# Reading an antibody interface on an acyl carrier protein

The target, an acyl carrier protein from Bradyrhizobium: MSSPETVLELIRKWAADHEIEMPSDINQTFDGSGFDSIHSVELAIFLEEKLGIPVDETVIWEKATFAALAQHLADRAGAPNPNDGKGPAGKDQLIGDAADW

The starting antibody Fv, heavy and light variable domains: VH: QVQLQESGPGLVKPSETLSLTCTVSGGPLLHRYLYLGWIRQPPGKGLEWIGSINYNGTTYYNPSLKSRVTISVDTSKNQFSLKMNSMTAADTAVYYCARALHFRLRGPPSITVYAINYWGQGTLVTVSS VL: QSALTQPPSVSGAPGQRVAISCTGSSAYIGEGTSVHWYQQLPRTAPKLLIYGNTLRVSGVPDRFSGSQSGTSASLVITGLQPEDEADYFCQSTDGSTLVTVFGTGTKVTVL

Here is the predicted structure of the unmutated complex.
């Protein structure tokens, strides 16, 4: 699972299952697409499970667009020796109930 | 889509132990943003939080119930459970399982969100002799 | 002392405005925490409406709004509709103990 198109398809499937309309322009920012903060957290949880790599809610809004997010995650999922199931790089075992921003 | 379903007995005798299980489908049970919880509501009354468990296995309980409550997780079945000892008629209620989000919104001011966005449909537990 | 207190009931005619207060200690309403609101229709599970004091869940009509000031939070329904007749609960979690409390609940009646 390492192409941006594959990641975009996962996001589209998730959005459809939650009755969220995806914009036709994947370069549109998230704040113009009807995503709220609960959506971004739930999407991060979903993508982490499907891709087997850490996905923080912050990376979703840091990438600003679906295209940029999909490219970023595809690059990380295809990297040599991925650190599956580990937290984000540079974070010590921070407890999930106290997310560090 | 995430769904939660309670299962367990609808009738419990006084002094006995209630055991309920919640099955989660369509999503993970454990994640650093997730808490799994139990809430009850006596007929015609308000909501009372019983407790929760996070992805590290840390439990948090309502202080008024803490001495008789245990919440646990079975990852192999994608389930979590409630055990409540020494049931009385006052414990008759609808019992809900829940999956809550715990995350922080940045901004002026920065705030912490602990909100329950998925609920089970609830199961009535009657305590009667 | 109840941890989060709401009026037991409020009422309004269709099209009117009703407000529901939620009051508590600084452990539950104040800096660093937030208040969330749930609608419970008869014989159903509660549904999250508002989170983080002011933010609507997607799909919730904009006639629902939340606010927080001091140790009080408020849910306001404008343009009241018959389908808004339900029980409403506030909820918060103590940031240090992670103990969660629900408000005492408010029945909204549409006249």
């Amino acid at each position: 699972m390492s192409s941006p198109e594959t990641v975009l398809e996962l996001i589209r499937k998730w959005a459809a299952d939650h009755e969220i309309e995806m914009p036709s322009d994947i370069n549109q920012t998230f704040d113009g697409s009807g995503f709220d903060s609960i959506h971004s957290v739930e999407l991060a949880i979903f993508l982490e499970e499907k891709l087997g790599i850490p996905v923080d809610e912050t990376v979703i809004w840091e990438k600003a667009t679906f295209a940029a997010l999909a490219q970023h995650l595809a690059d990380r999922a295809g990297a040599p020796n991925p650190n599956d199931g580990k937290g984000p790089a540079g974070k010590d075992q921070l407890i999930g109930d106290a997310a560090d921003w | 889509q995430v769904q939660l379903q309670e299962s367990g007995p609808g009738l419990v005798k006084p002094s006995e132990t209630l055991s309920l299980t919640c099955t989660v489908s369509g999503g993970p049970l454990l994640h650093r943003y997730l808490y799994l919880g139990w809430i009850r509501q006596p007929p015609g009354k308000g909501l009372e939080w019983i407790g929760s468990i996070n992805y590290n296995g840390t439990t948090y309980y309502n202080p008024s119930l803490k001495s008789r409550v245990t919440i646990s997780v079975d990852t192999s079945k994608n389930q979590f459970s409630l055990k409540m000892n020494s049931m009385t008629a006052a414990d008759t209620a609808v019992y809900y399982c829940a999956r809550a989000l715990h995350f922080r919104l940045r901004g002026p001011p920065s705030i912490t969100v602990y909100a329950i966005n998925y609920w089970g449909q609830g199961t009535l537990v009657t305590v009667s002799s | 002392q109840s941890a989060l207190t709401q009026p037991p009931s409020v009422s309004g005619a269709p099209g009117q405005r009703v407000a529901i207060s939620c009051t508590g200690s600084s452990a539950y309403i104040g800096e660093g925490t937030s208040v969330h609101w749930y609608q419970q229709l008869p014989r159903t599970a509660p549904k999250l409406l508002i989170y983080g004091n002011t933010l609507r869940v997607s799909g919730v009509p904009d006639r629902f709004s939340g606010s927080q000031s001091g140790t009080s939070a408020s849910l306001v329904i404008t343009g009241l509709q018959p389908e808004d007749e339900a029980d409403y609960f506030c909820q918060s979690t103590d940031g240090s103990t992670l103990v969660t409390v629900f408000g005492t609940g408010t029945k909204v009646t549409v006249l």

The target site centers on a helix with the hydrophobic side chains I38, V41 and I45, bordered by acidic D36, E42, E48, E49, D56 and E57. Numbering runs sequentially along each chain, and the starting design is our first lead. All structures and outcomes here are computed, not measured.

## Light-chain S58F

Light-chain S58 hydrogen-bonds to target D36 through both backbone and side chain. What does phenylalanine do here?

Predicted affinity holds steady, and the lead stands. The pose shifts, the backbone bond survives, and the ring meets target E19 and H39, perhaps offsetting the lost hydroxyl.

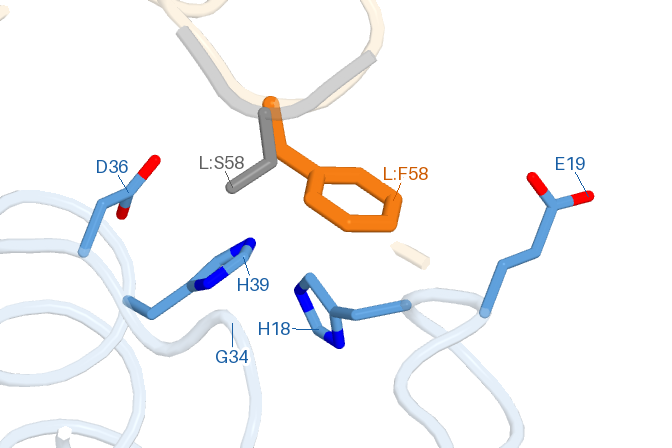
Light-chain S58F near target E19, D36 and H39, with the old side chain gray, the new one orange and target residues blue. In every panel, a dashed line is a polar contact in that particular model; the text goes by what most predictions agree on, which may be fewer bonds.

## Heavy-chain H31N

Heavy-chain H31, in CDR-H1, rests against target I45 and hydrogen-bonds to E48. How does the smaller asparagine compare?

It ranks better and becomes the current lead. N31 keeps I45 but loses the E48 bond, so its own contacts do not explain the gain. The pose shifts, which may suit neighboring residues.

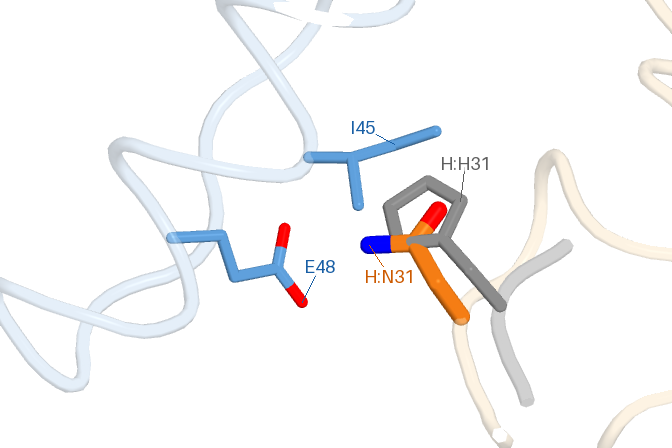
Heavy-chain H31N beside target I45 and E48.

## Heavy-chain R99N and F103Y, light-chain Y51R and S58K

Heavy-chain R99 forms a salt bridge with target E42, and F103 covers S37, I38 and V41. Light-chain Y51 lies against target S37 and I38, bonding to the S37 backbone, while S58 holds D36. What if all four change?

The predicted loss is large, and the variant is dropped. The complex cannot be modelled reliably. Losing a charge pair while making hydrophobic contacts more polar could explain this, but no single swap can be blamed.

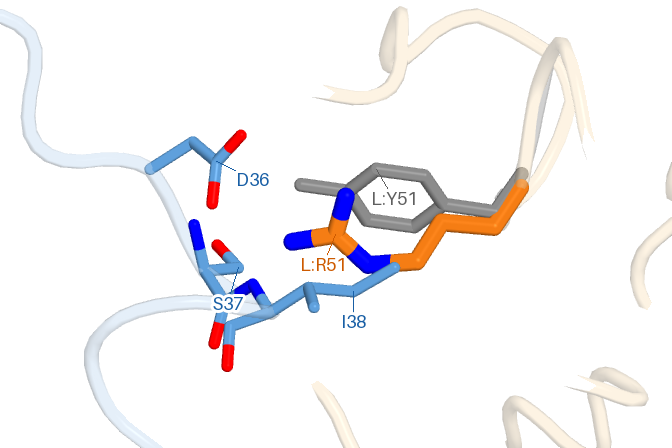
Light-chain Y51R near target D36, S37 and I38, with the variant overlaid on the earlier pose.

## Heavy-chain R106Y

In the current lead, heavy-chain R106 pairs with target E57 and touches T58. How much does its charge matter?

The swap is predicted to be harmless, though it is not kept. Y106 makes no lasting target contact, suggesting that the salt bridge contributes little, as often happens when charges are exposed to water.

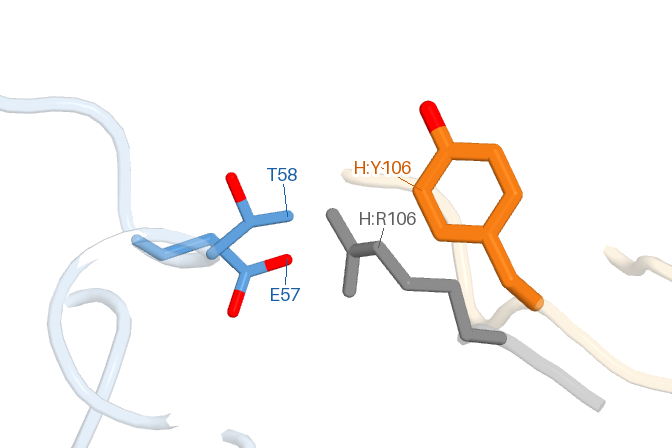
Heavy-chain R106Y with target E57 and T58.

## Heavy-chain N56R

Heavy-chain N56, in CDR-H2, has no stable partner on the target. What comes of a longer, positive side chain?

The variant ranks about level, leaving the lead in place. R56 only grazes target L94 and I95, which offer its charge no partner.

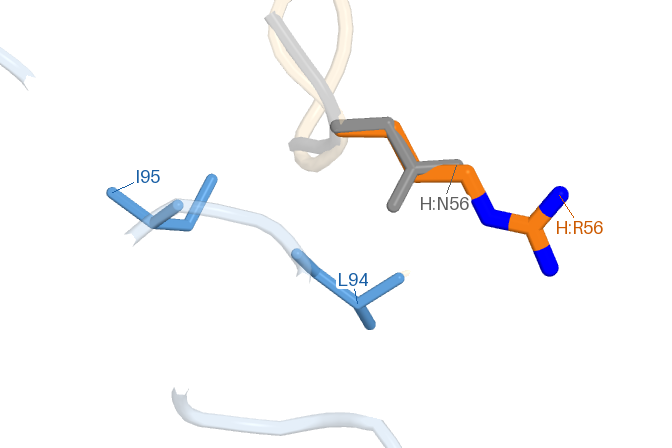
Heavy-chain N56R near target L94 and I95, with the old binder overlaid on the new pose.

## Heavy-chain Y33G, Y55F and L105I, light-chain Y51D

Heavy-chain Y33 packs against target V41, I45 and E57, and hydrogen-bonds to D56 and the E57 backbone. Heavy-chain Y55 has no regular contact, L105 brushes target S37, and light-chain Y51 covers S37 and I38. How does this combination fare?

Predicted affinity falls sharply, so the lead stays. The pose moves, G33 loses the tyrosine's contacts, and D51 retains only I38, while F55 and I105 behave like their predecessors. The two rings removed are the likeliest cause, and aspartate may also suit this acidic surface poorly.

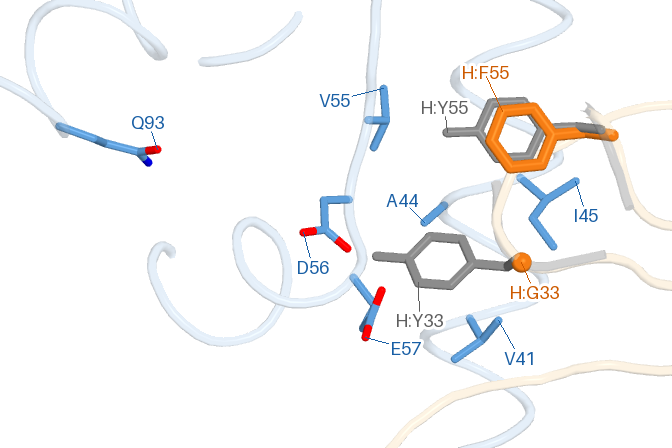
Heavy-chain Y33G and Y55F with target V41, I45, D56 and E57.

## Heavy-chain P28R, L34M and R106H, light-chain S58H

Heavy-chain P28 touches target I45 and E49, L34 touches I45, and R106 reaches E57 and T58. Light-chain S58 bonds to target D36. Where do these swaps take us?

The result is a poorer predicted binder and is set aside. R28 keeps only E49, H106 disengages, and the unchanged heavy-chain L101 loses I38. M34 still meets I45, while H58 keeps its bond and adds H39. Thinner cover over the two target isoleucines may be the cost.

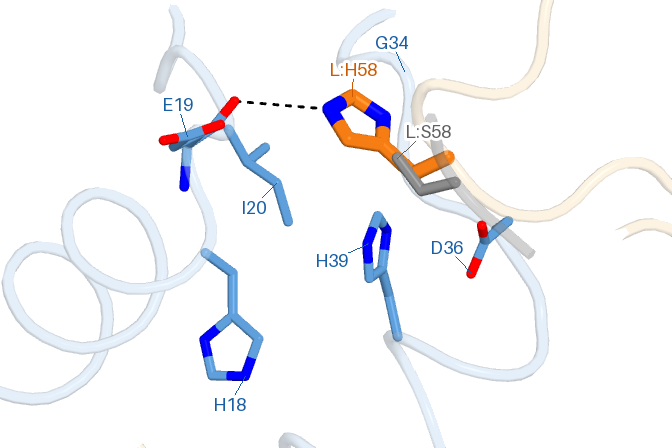
Light-chain S58H near target E19, D36 and H39.

## Heavy-chain L34Y, R106G and I111V, light-chain Y51G

Heavy-chain L34 sits on target I45, R106 engages E57 and T58, and I111 has no settled contact. Light-chain Y51 spans target S37 and I38. What follows from resizing all four?

The variant ranks far worse and is discarded. G51 scarcely reaches I38, and neither G106 nor V111 holds the target. Y34 keeps I45, but in the shifted pose heavy-chain P28 loses it, and Y33 trades its D56 and E57 backbone bonds for a different bond to E57. The missing light-chain ring and crowding at heavy-chain 34 are both plausible causes.

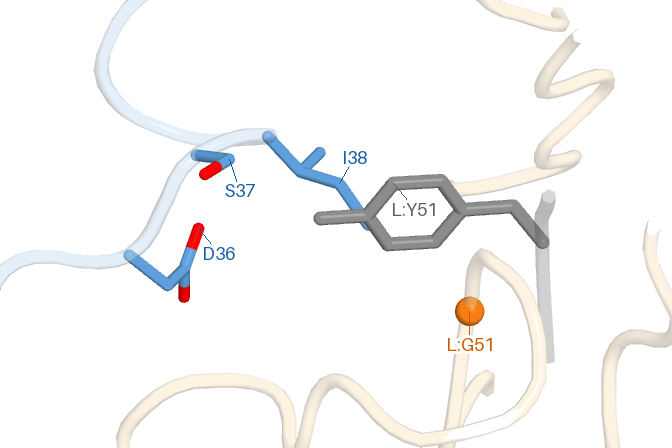
Light-chain Y51G with target D36, S37 and I38.

## Light-chain T33S

Light-chain T33, in CDR-L1, makes no consistent target contact. Does removing its methyl group matter?

Predicted binding is essentially unchanged, and so is the lead. The pose shifts, but S33 also stays clear of the target, which probably explains the indifference.

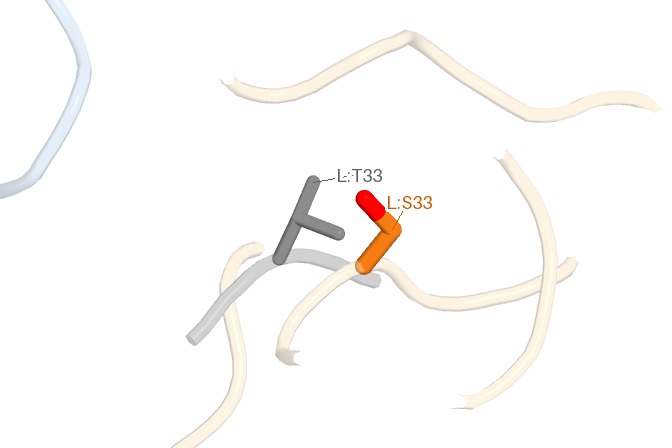
Light-chain T33S, with no target residue close enough to draw.

## Heavy-chain Y55K, L101Y and R106N, light-chain G95Y

Heavy-chain L101 nestles against target I38, V41 and E42, and R106 contacts E57 and T58. Heavy-chain Y55 and light-chain G95 lack steady partners. What do these four replacements bring?

They bring a large predicted loss and are not kept. No trustworthy pose emerges. Tyrosine may be too bulky for the leucine's central seat, although the other swaps could contribute.

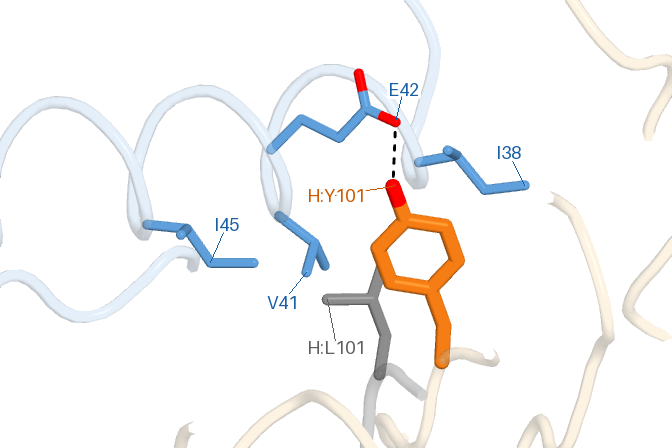
Heavy-chain L101Y with target I38, V41, E42 and I45.

## Light-chain V99I

Light-chain V99, in CDR-L3, has no persistent contact with the target. What does one more carbon do?

The ranking barely moves, and the lead remains. Despite a shift in pose, I99 finds no partner either, so the added bulk seems to go unused.

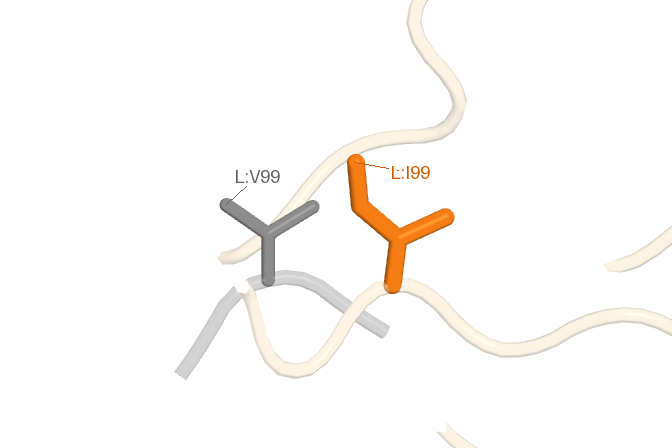
Light-chain V99I, with no target residue within drawing range.

## Heavy-chain L34I and R106Y, light-chain L55E and V57A

Heavy-chain L34 contacts target I45, and R106 contacts E57 and T58. Light-chain L55 has no stable contact, while V57 skims target D36 and I38. How do these swaps work together?

Predicted affinity rises, and all four pass into the current lead. I34 keeps I45, Y106 rests on T58, E55 stays unpaired, and A57 grazes only D36. Light-chain Y51 gains a hydrogen bond to D36 as S58 loses its own. The smaller alanine may let Y51 settle closer, but no swap can claim the credit, and R106Y alone was neutral.

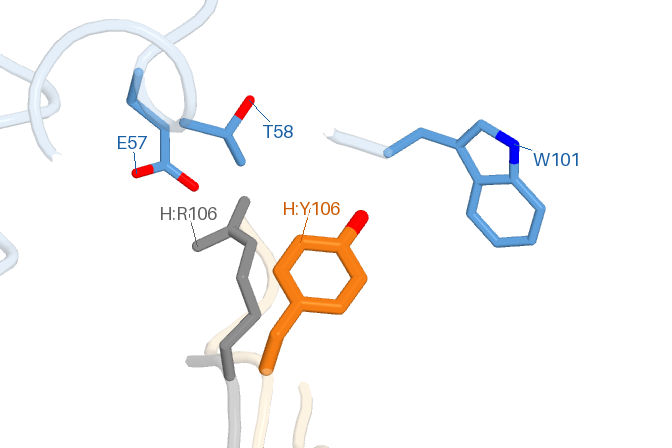
Heavy-chain R106Y with target E57, T58 and W101.

## Heavy-chain N56R, Y106P and P108D, light-chain V99I

Heavy-chain Y106 leans on target T58, while heavy-chain N56 and P108 and light-chain V99 make no steady contact. What happens when these change, moving a proline within CDR-H3?

There is no clear predicted gain or loss, so the lead holds. In a shifted pose, P106 meets target S37 and W61, and the other three remain unengaged. Heavy-chain L101 loses I38, perhaps balancing the new packing.

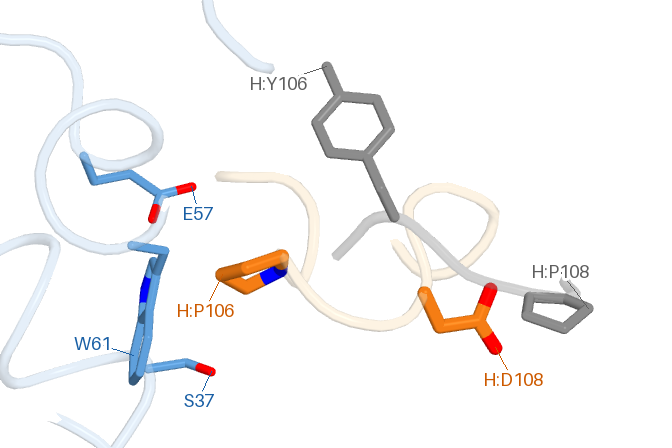
Heavy-chain Y106P and P108D near target S37, E57 and W61, with the old binder overlaid on the new pose.

## Heavy-chain P28L, Y33F and Y106Q, light-chain Y51F

Heavy-chain P28 touches target I45 and E49, and Y106 touches T58. Besides packing, heavy-chain Y33 bonds to target D56 and the E57 backbone, and light-chain Y51 to D36 and the backbone of S37 and I38. How does a set that removes their hydroxyls compare?

The set is predicted to be harmful and is not adopted. Both phenylalanines still pack but make no hydrogen bonds. L28 loses I45, Q106 hardly reaches T58, and heavy-chain Q1 loses its bond to the target D17 backbone. New bonds from light-chain E55 to S37 apparently fail to compensate. The hydroxyls probably matter, though they are not tested alone.

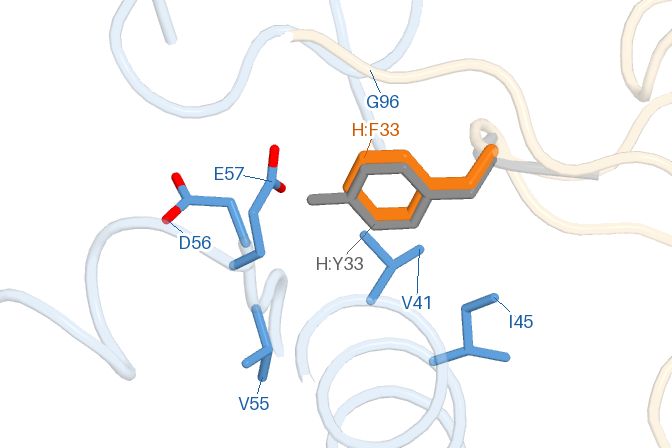
Heavy-chain Y33F with target V41, I45, D56 and E57, the old binder overlaid on the new pose.

## What the predictions favor

The best design carries heavy-chain H31N, L34I and R106Y with light-chain L55E and V57A. It ranks far better than the start, with a confidently modelled interface.

Its sequence: VH: QVQLQESGPGLVKPSETLSLTCTVSGGPLLNRYIYLGWIRQPPGKGLEWIGSINYNGTTYYNPSLKSRVTISVDTSKNQFSLKMNSMTAADTAVYYCARALHFRLYGPPSITVYAINYWGQGTLVTVSS VL: QSALTQPPSVSGAPGQRVAISCTGSSAYIGEGTSVHWYQQLPRTAPKLLIYGNTERASGVPDRFSGSQSGTSASLVITGLQPEDEADYFCQSTDGSTLVTVFGTGTKVTVL

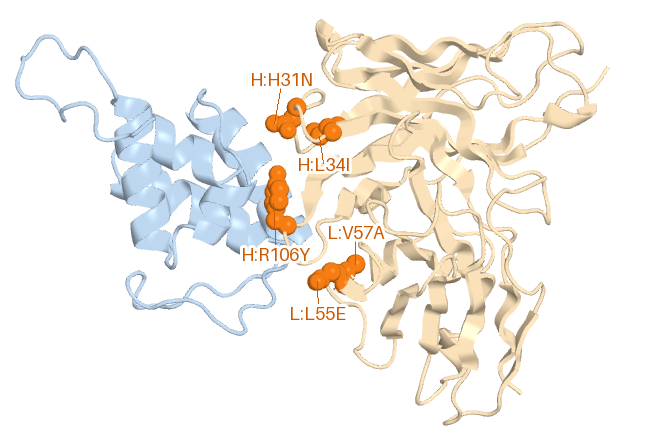
The final complex, target pale blue and binder pale orange, with side chains that differ from the start as orange spheres.

The predictions favor snug hydrophobic cover over target I38, V41 and I45, supplied by heavy-chain P28, I34, L101 and F103. Asparagine is preferred to histidine at heavy-chain 31. Tyrosines at heavy-chain 33 and light-chain 51 combine packing with hydrogen bonds to the acidic rim and backbone. Heavy-chain R32 and R99 pair with target E48 and E42, and N117 also bonds to E42, though none of the three is tested alone.

Heavy-chain 106 and light-chain 58 appear more tolerant, and single swaps at positions without target contacts make little difference. Avoid stripping the ring or hydroxyl from the two central tyrosines, crowding heavy-chain 101, or giving up the R99 charge pair. Each accompanies a predicted loss, always alongside other swaps.